Scientist: An exposed phenylalanine sits in the middle of this site, with two binder phenylalanines and a methionine against it. The target is an HdeA/HdeB family protein from Betaproteobacteria, and the design is a 71-residue minibinder.

Target sequence: MRTLLLAVAACFAFHAHAADEPKKPPVTLDFRLEPGKIHEECMKLAKDQAKRFEWTSDTNIDFNVHYHKGQEAFYPFKANNRKAAKARFVADHADEYCWMWIAKKEPATVRGSIK

Starting binder: VVLDENGRKRIPIGSARLRRNDDGTIELMVFLYLDIYIDDDGNIRYRYRYNRFFFDDDDEELAREMLRAYQ

Predicted starting complex, target first:
Amino acid sequence: MRTLLLAVAACFAFHAHAADEPKKPPVTLDFRLEPGKIHEECMKLAKDQAKRFEWTSDTNIDFNVHYHKGQEAFYPFKANNRKAAKARFVADHADEYCWMWIAKKEPATVRGSIK
Amino acid sequence: VVLDENGRKRIPIGSARLRRNDDGTIELMVFLYLDIYIDDDGNIRYRYRYNRFFFDDDDEELAREMLRAYQ
Repeated sequence: MRTLLLAVAACFAFHAHAADEPKKPPVTLDFRLEPGKIHEECMKLAKDQAKRFEWTSDTNIDFNVHYHKGQEAFYPFKANNRKAAKARFVADHADEYCWMWIAKKEPATVRGSIK
Repeated sequence: VVLDENGRKRIPIGSARLRRNDDGTIELMVFLYLDIYIDDDGNIRYRYRYNRFFFDDDDEELAREMLRAYQ
């Protein structure tokens, strides 16, 4: 029965320390896009890790959150032809998730955060 | 179900559901795909891949716009 207690303690300690990247500070968004250009903010998230994002733009832009599996891309969030979006995103699995902004026919100044 | 050479299959879904939670937040569930695989014991397992988005009450228009994009 000593072995069971040790195994449980080791599992919790290992999971707590080894599962995630070091916590990063909030990402501040403040950038200018020329027409047709993109900006990406990519980050590794653990399963069930949440990120709150918000942004505004002075012109309409296309926006998504995506990740890749091999050559396929998956887009859990799309907000096209908008000047603002905000939500809290929760990752269902560990992966690298990318927030992408795409300027359309007009230049765009985008401000906000990912926390 | 026909699995690939590695005992796996991925089925795209591309749908969403929206609900209002008891705390007043609006939850959008976006279902992207279903993974089917054979585990080490030989059992067929199913894993739905979906992401959840939570909107404050004043963002219901955005949440419903996203729901429409998956219809």

How do they fit together?

Colleague: That phenylalanine is the target's F77. The binder's fourth strand pairs with the target's backbone at R88 and V90, its third strand lies against Y67, F74 and P76, and its helix covers F77 and reaches R82. The structures and binding effects here all come from prediction, not measurement.

Scientist: What does the mutation D59K do in the binder's loop before the helix?

Colleague: It is predicted to weaken binding. D59 forms a salt bridge with the target's K86, and the variant has no reliable pose. Lysine probably replaces that attraction with repulsion.

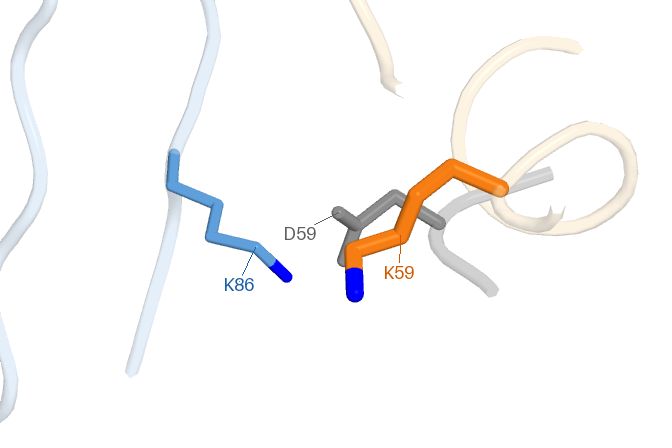
D59K overlaid on the earlier pose near K86, with the old side chain gray, the new one orange and target residues blue. Here and below, any dashes link polar atoms that lie close in one sampled model; the text goes by what most predictions agree on, which may be fewer bonds.

Scientist: And R52H, in the fourth strand?

Colleague: That is computed to be unfavorable. R52 hydrogen-bonds backbone to backbone with the target's V90. Histidine could do the same, yet no dependable pose emerges, so the contacts don't explain the loss.

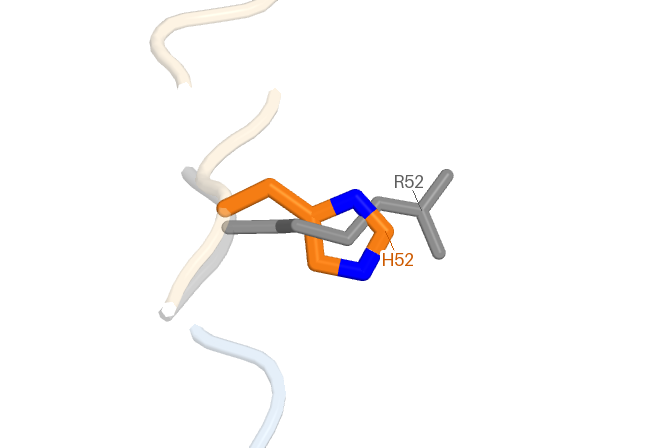
R52H overlaid on the earlier pose, with no target residue close enough to draw.

Scientist: What about R52N?

Colleague: Predicted binding weakens, again without a trustworthy pose. Arginine may support the strand that pairs with the target's V90 better than these shorter residues do, but that is an inference.

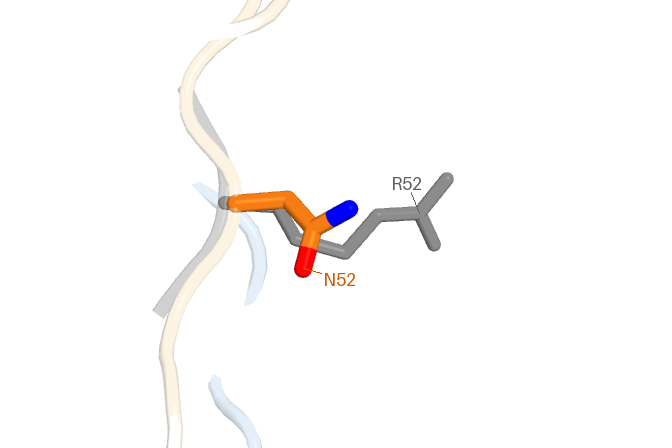
R52N placed on the earlier pose, with no target residue in range.

Scientist: How does L34E fare in the third strand?

Colleague: It is predicted to strengthen binding greatly. L34 has no steady target contact, whereas glutamate forms a salt bridge with K69, hydrogen-bonds to Y67 and rests against F74. The binder's D35 also pairs with K69, though R10 leaves it. An acid seems well suited to this lysine and tyrosine hydroxyl. This variant becomes the current lead.

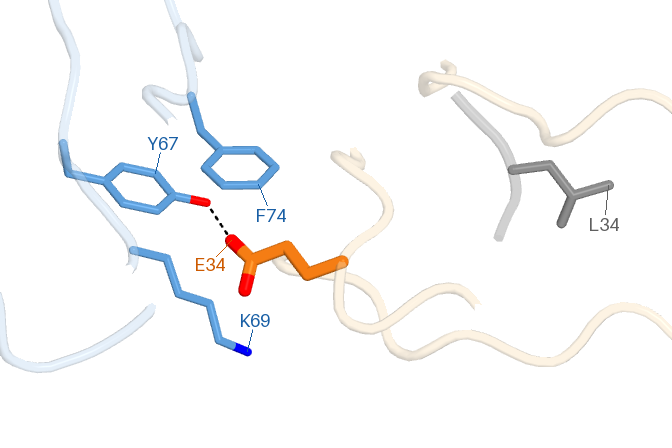
L34E with the target's Y67, K69 and F74, the old binder overlaid on the new pose.

Scientist: What happens with R49V, in the fourth strand?

Colleague: It is computed to be strongly unfavorable. R49 lies against the target's D92 and H93 and forms a salt bridge with D92, despite sitting near the positive K69. Valine cannot make that bridge, and no convincing pose remains. This particular design may depend on the arginine.

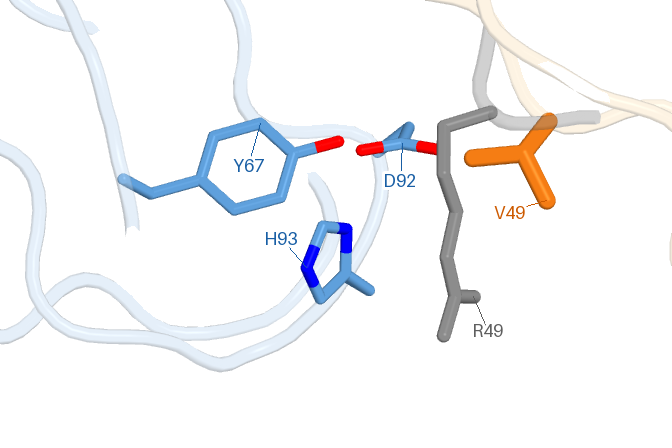
R49V beside the target's Y67, D92 and H93.

Scientist: And E34M?

Colleague: The mutation is predicted to weaken binding. Methionine keeps none of glutamate's contacts with the target's Y67, K69 and F74, and the binder's D35 loses its bridge too. Since leucine also makes no steady contact, the carboxylate probably matters more than bulk.

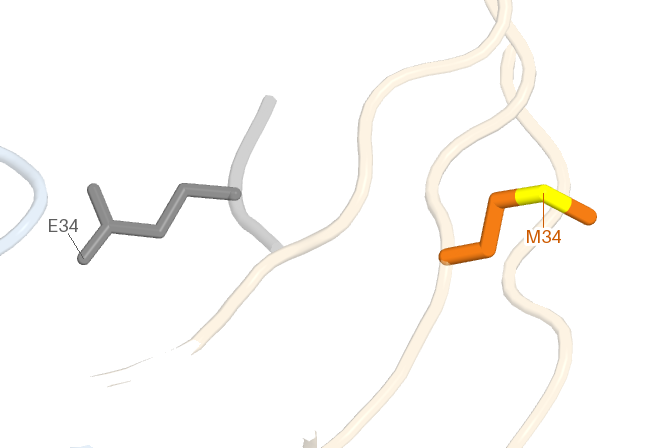
E34M with the old binder overlaid on the new pose and no target residue near enough to show.

Scientist: Suppose R49K, Y50H and N51E come together along the fourth strand.

Colleague: The combination is computed to be very unfavorable. K49 still bridges to the target's D92 but loses H93, H50 loses its backbone hydrogen bond to D92, and E51 puts a negative charge beside that aspartate. The binder's E34 also loses its contacts. Repulsion is plausible, but no single mutation can be blamed.

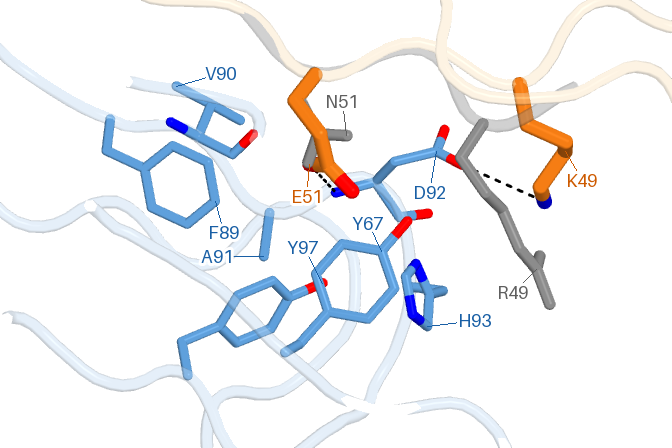
N51E and R49K near the target's F89, D92 and H93.

Scientist: What about Y50R, R52S and F54Y in the same strand?

Colleague: Predicted binding weakens sharply. All three positions keep their backbone hydrogen bonds, to the target's D92, V90 and R88 respectively. Serine gives up arginine's packing against V90, but that alone hardly explains so large a drop.

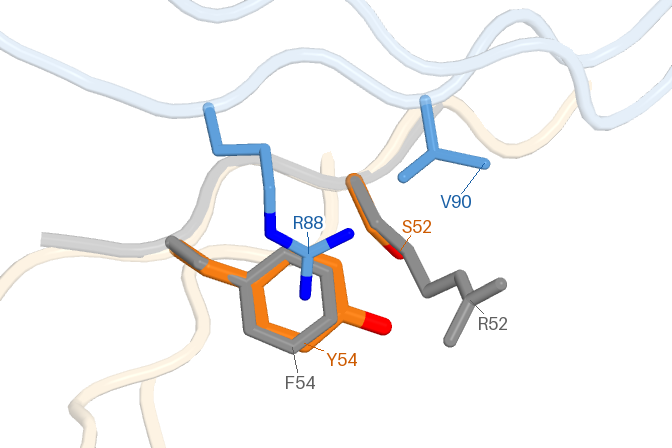
F54Y and R52S beside the target's R88 and V90.

Scientist: And D35S, R52F and D59S?

Colleague: Together they are predicted to weaken binding substantially, with no reliable pose. The serines remove the acids that pair with the target's K69 and K86, while phenylalanine replaces the arginine lying on V90. Their separate effects are unknown.

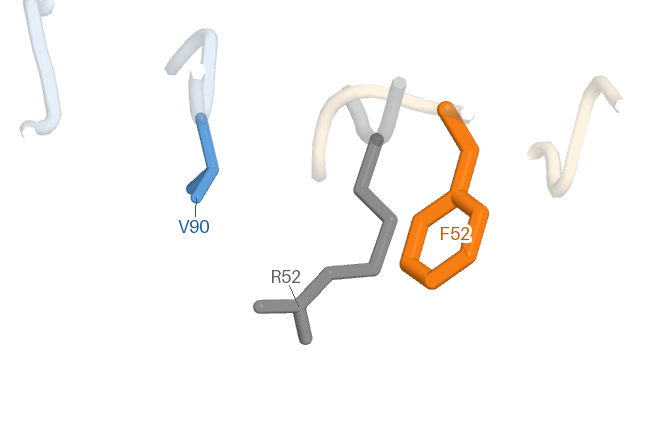
R52F overlaid on the earlier pose beside the target's V90.

Scientist: What does Y50I do by itself?

Colleague: It is computed to be favorable. The backbone hydrogen bond to the target's D92 persists, and the binder's R49 no longer sits close to K69. Easing that repulsion may help, as may isoleucine's preference for strands, though it adds no contact. The current lead now carries L34E and Y50I.

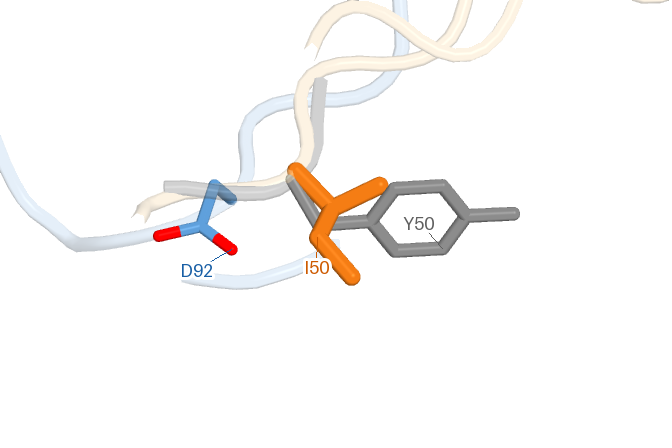
Y50I next to the target's D92.

Scientist: How about R49V with M66Q and A69Q, the latter two in the helix?

Colleague: This set is predicted to strengthen binding. V49 touches the target's D92 without a salt bridge. Q66 keeps methionine's packing on F77 and adds a hydrogen bond to the K78 backbone, while Q69 reaches K78 where alanine made no steady contact. The binder's R10 engages K69, E72 and F74, as E34 loses Y67 and F74 and D35 loses K69. The glutamines may offset the missing arginine, but none is tested alone. All three mutations join the current lead.

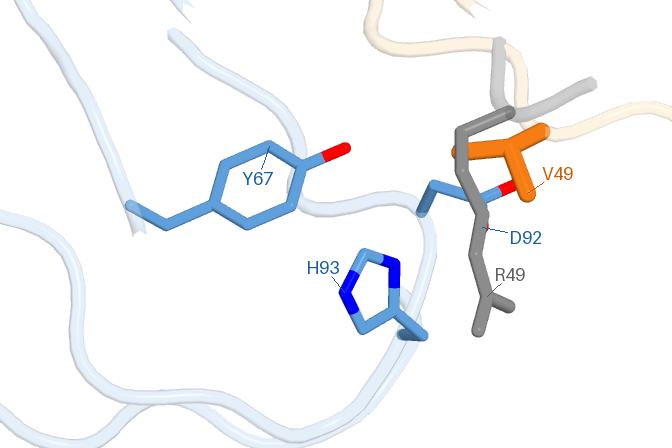
R49V with the target's Y67, D92 and H93.

Scientist: What follows from D35P, in the third strand?

Colleague: Binding is predicted to weaken. Neither residue steadily touches the target here, but the binder's R10 loses its packing on K69 and F74, and Y33 loses its hydrogen bond to Y67. Proline lacks a backbone NH and may distort the strand.

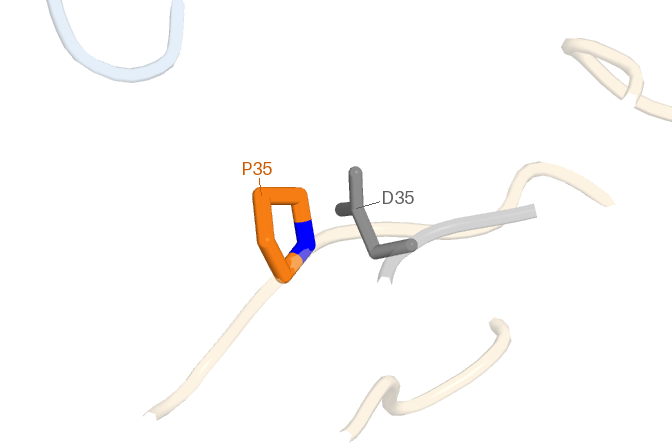
D35P with the old binder overlaid on the new pose and no target residue in range.

Scientist: And Y37G, farther along?

Colleague: It is computed to be unfavorable. Neither residue has a steady target contact, yet the binder's R10 lets go of K69, E72 and F74, while E34 gains contacts with Y67 and K69. Replacing a large ring with flexible glycine may loosen the binder's sheet.

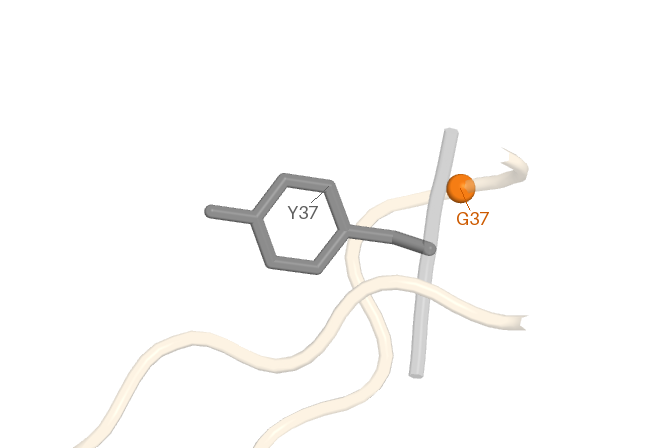
Y37G with the old binder overlaid on the new pose and no target residue close enough to draw.

Scientist: What about D35P and N51A with L67F in the helix?

Colleague: That variant is predicted to weaken binding. P35 touches the target's F74, but A51 keeps only P76, losing asparagine's packing on F89 and its hydrogen bond to the D92 backbone. The binder's position 67 makes no steady contact either way, and R10 loses its partners. These losses may add up.

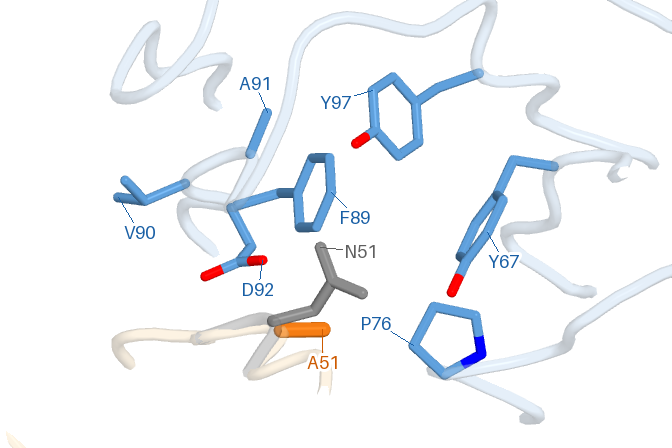
N51A among the target's P76, F89 and D92.

Scientist: How does D57P fare, in the loop after the fourth strand?

Colleague: It is computed to be highly unfavorable. Position 57 has no steady target contact before or after. The binder's R10 loses E72 and F74 and sits near the like-charged K69, while L32 leaves P76. Proline might shift the loop, but the contacts don't account for the size of the effect.

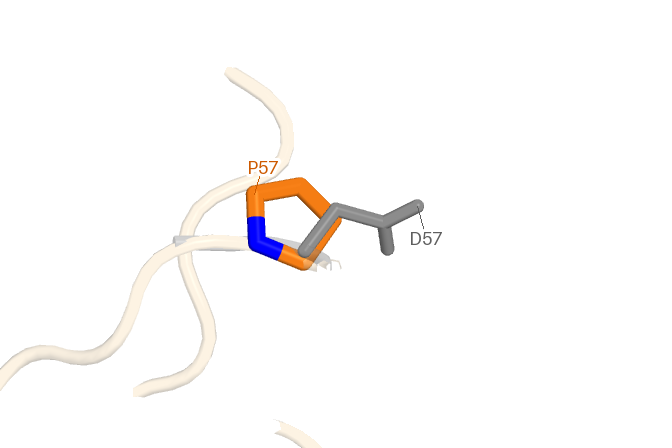
D57P, with no target residue near enough to show.

Scientist: And D35P, N51A and D57P together?

Colleague: Predicted binding weakens, though less than with D57P alone. P35 touches the target's F74, A51 loses F89 and the D92 hydrogen bond, and P57 makes no steady contact. The binder's E34 engages Y67 and K69 as R10 withdraws. The effects evidently don't simply add.

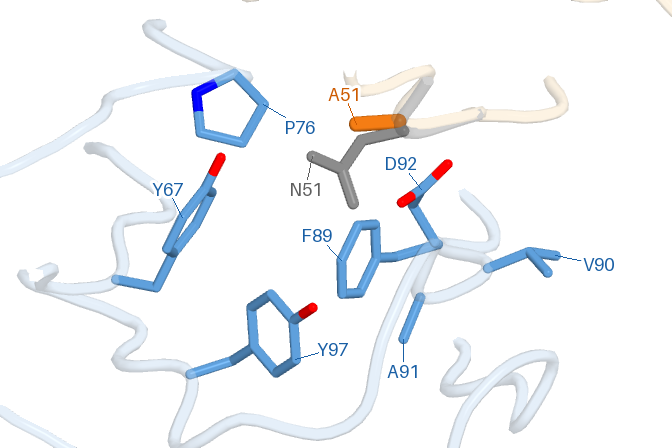
N51A near the target's P76, F89 and D92.

Scientist: What about V49R and I50Y, which restore starting residues, along with N51A?

Colleague: The trio is computed to be unfavorable. R49 touches the target's D92 and H93 without regaining its salt bridge, and Y50 adds packing on D92. A51 keeps P76 and F89 but loses the hydrogen bond to D92's backbone. That loss recurs in every N51A variant, as does the withdrawal of the binder's R10, so either could contribute.

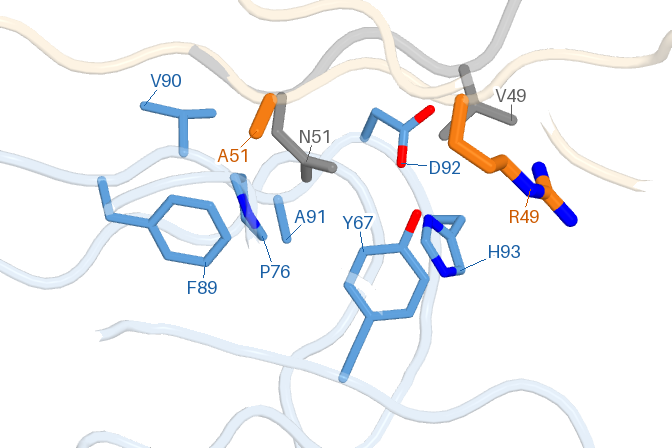
N51A and V49R near the target's P76, F89, D92 and H93.

Scientist: And R10K in the first strand, R47P in the fourth and E65L in the helix?

Colleague: They are predicted to weaken binding greatly. K10 keeps none of arginine's contacts with the target's K69, E72 and F74. P47 loses a salt bridge to D92, and L65 only grazes K78 and R82, where glutamate bridged to R82. Losing three charge pairs probably outweighs the bridge that the binder's E34 gains with K69, though the mutations can't be separated.

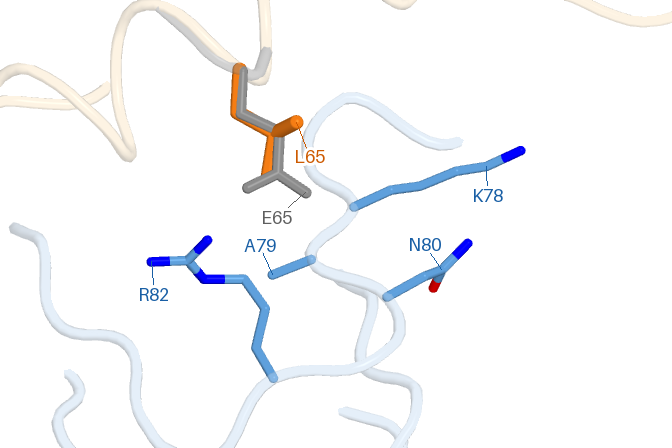
E65L beside the target's K78, A79, N80 and R82.

Scientist: So which design comes out best?

Colleague: The one carrying L34E, R49V, Y50I, M66Q and A69Q. It is predicted to bind far more strongly than the start, with a confidently modelled interface.

Final binder: VVLDENGRKRIPIGSARLRRNDDGTIELMVFLYEDIYIDDDGNIRYRYVINRFFFDDDDEELAREQLRQYQ

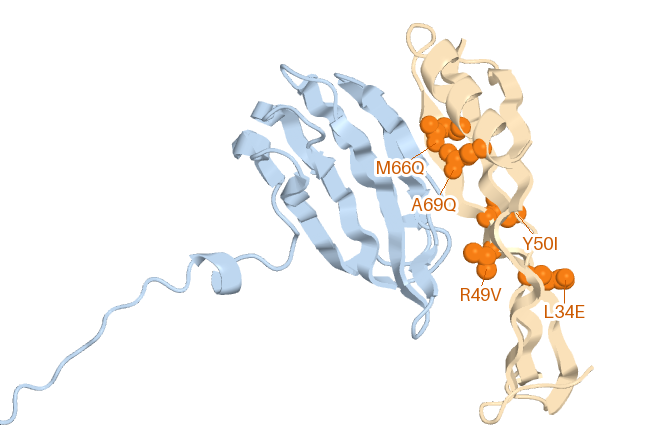
The final complex, with the target pale blue, the binder pale orange and side chains that differ from the start as orange spheres.

Scientist: What does this target want from a binder?

Colleague: The predictions favor a strand paired with the target's R88, V90 and D92, with isoleucine at binder position 50, asparagine at 51 and arginine at 52. Hydrophobic and aromatic residues at 30, 32, 33, 53, 55 and 62 cover the patch around the target's Y67, F74, P76, F77 and F89, although they are never varied. Glutamines at 66 and 69 reach the target's K78 and, as a set with valine at 49, are favorable.

Around the rim, the models favor complementary charges: acids at binder positions 56 and 59 for the target's K86, acids at 61 and 65 for R82, and arginines at 10 and 47 for E72 and D92. Glutamate at 34 gives the largest predicted gain, though its contacts are no longer steady in the final model.

The predictions argue against lysine at 59, replacing the binder's R52, removing the acid at 34, and putting proline at 35 or 57 or glycine at 37, even where those positions make no steady contact. An acid facing the target's D92 and alanine at 51 also look unpromising, but that evidence comes only from combined mutations.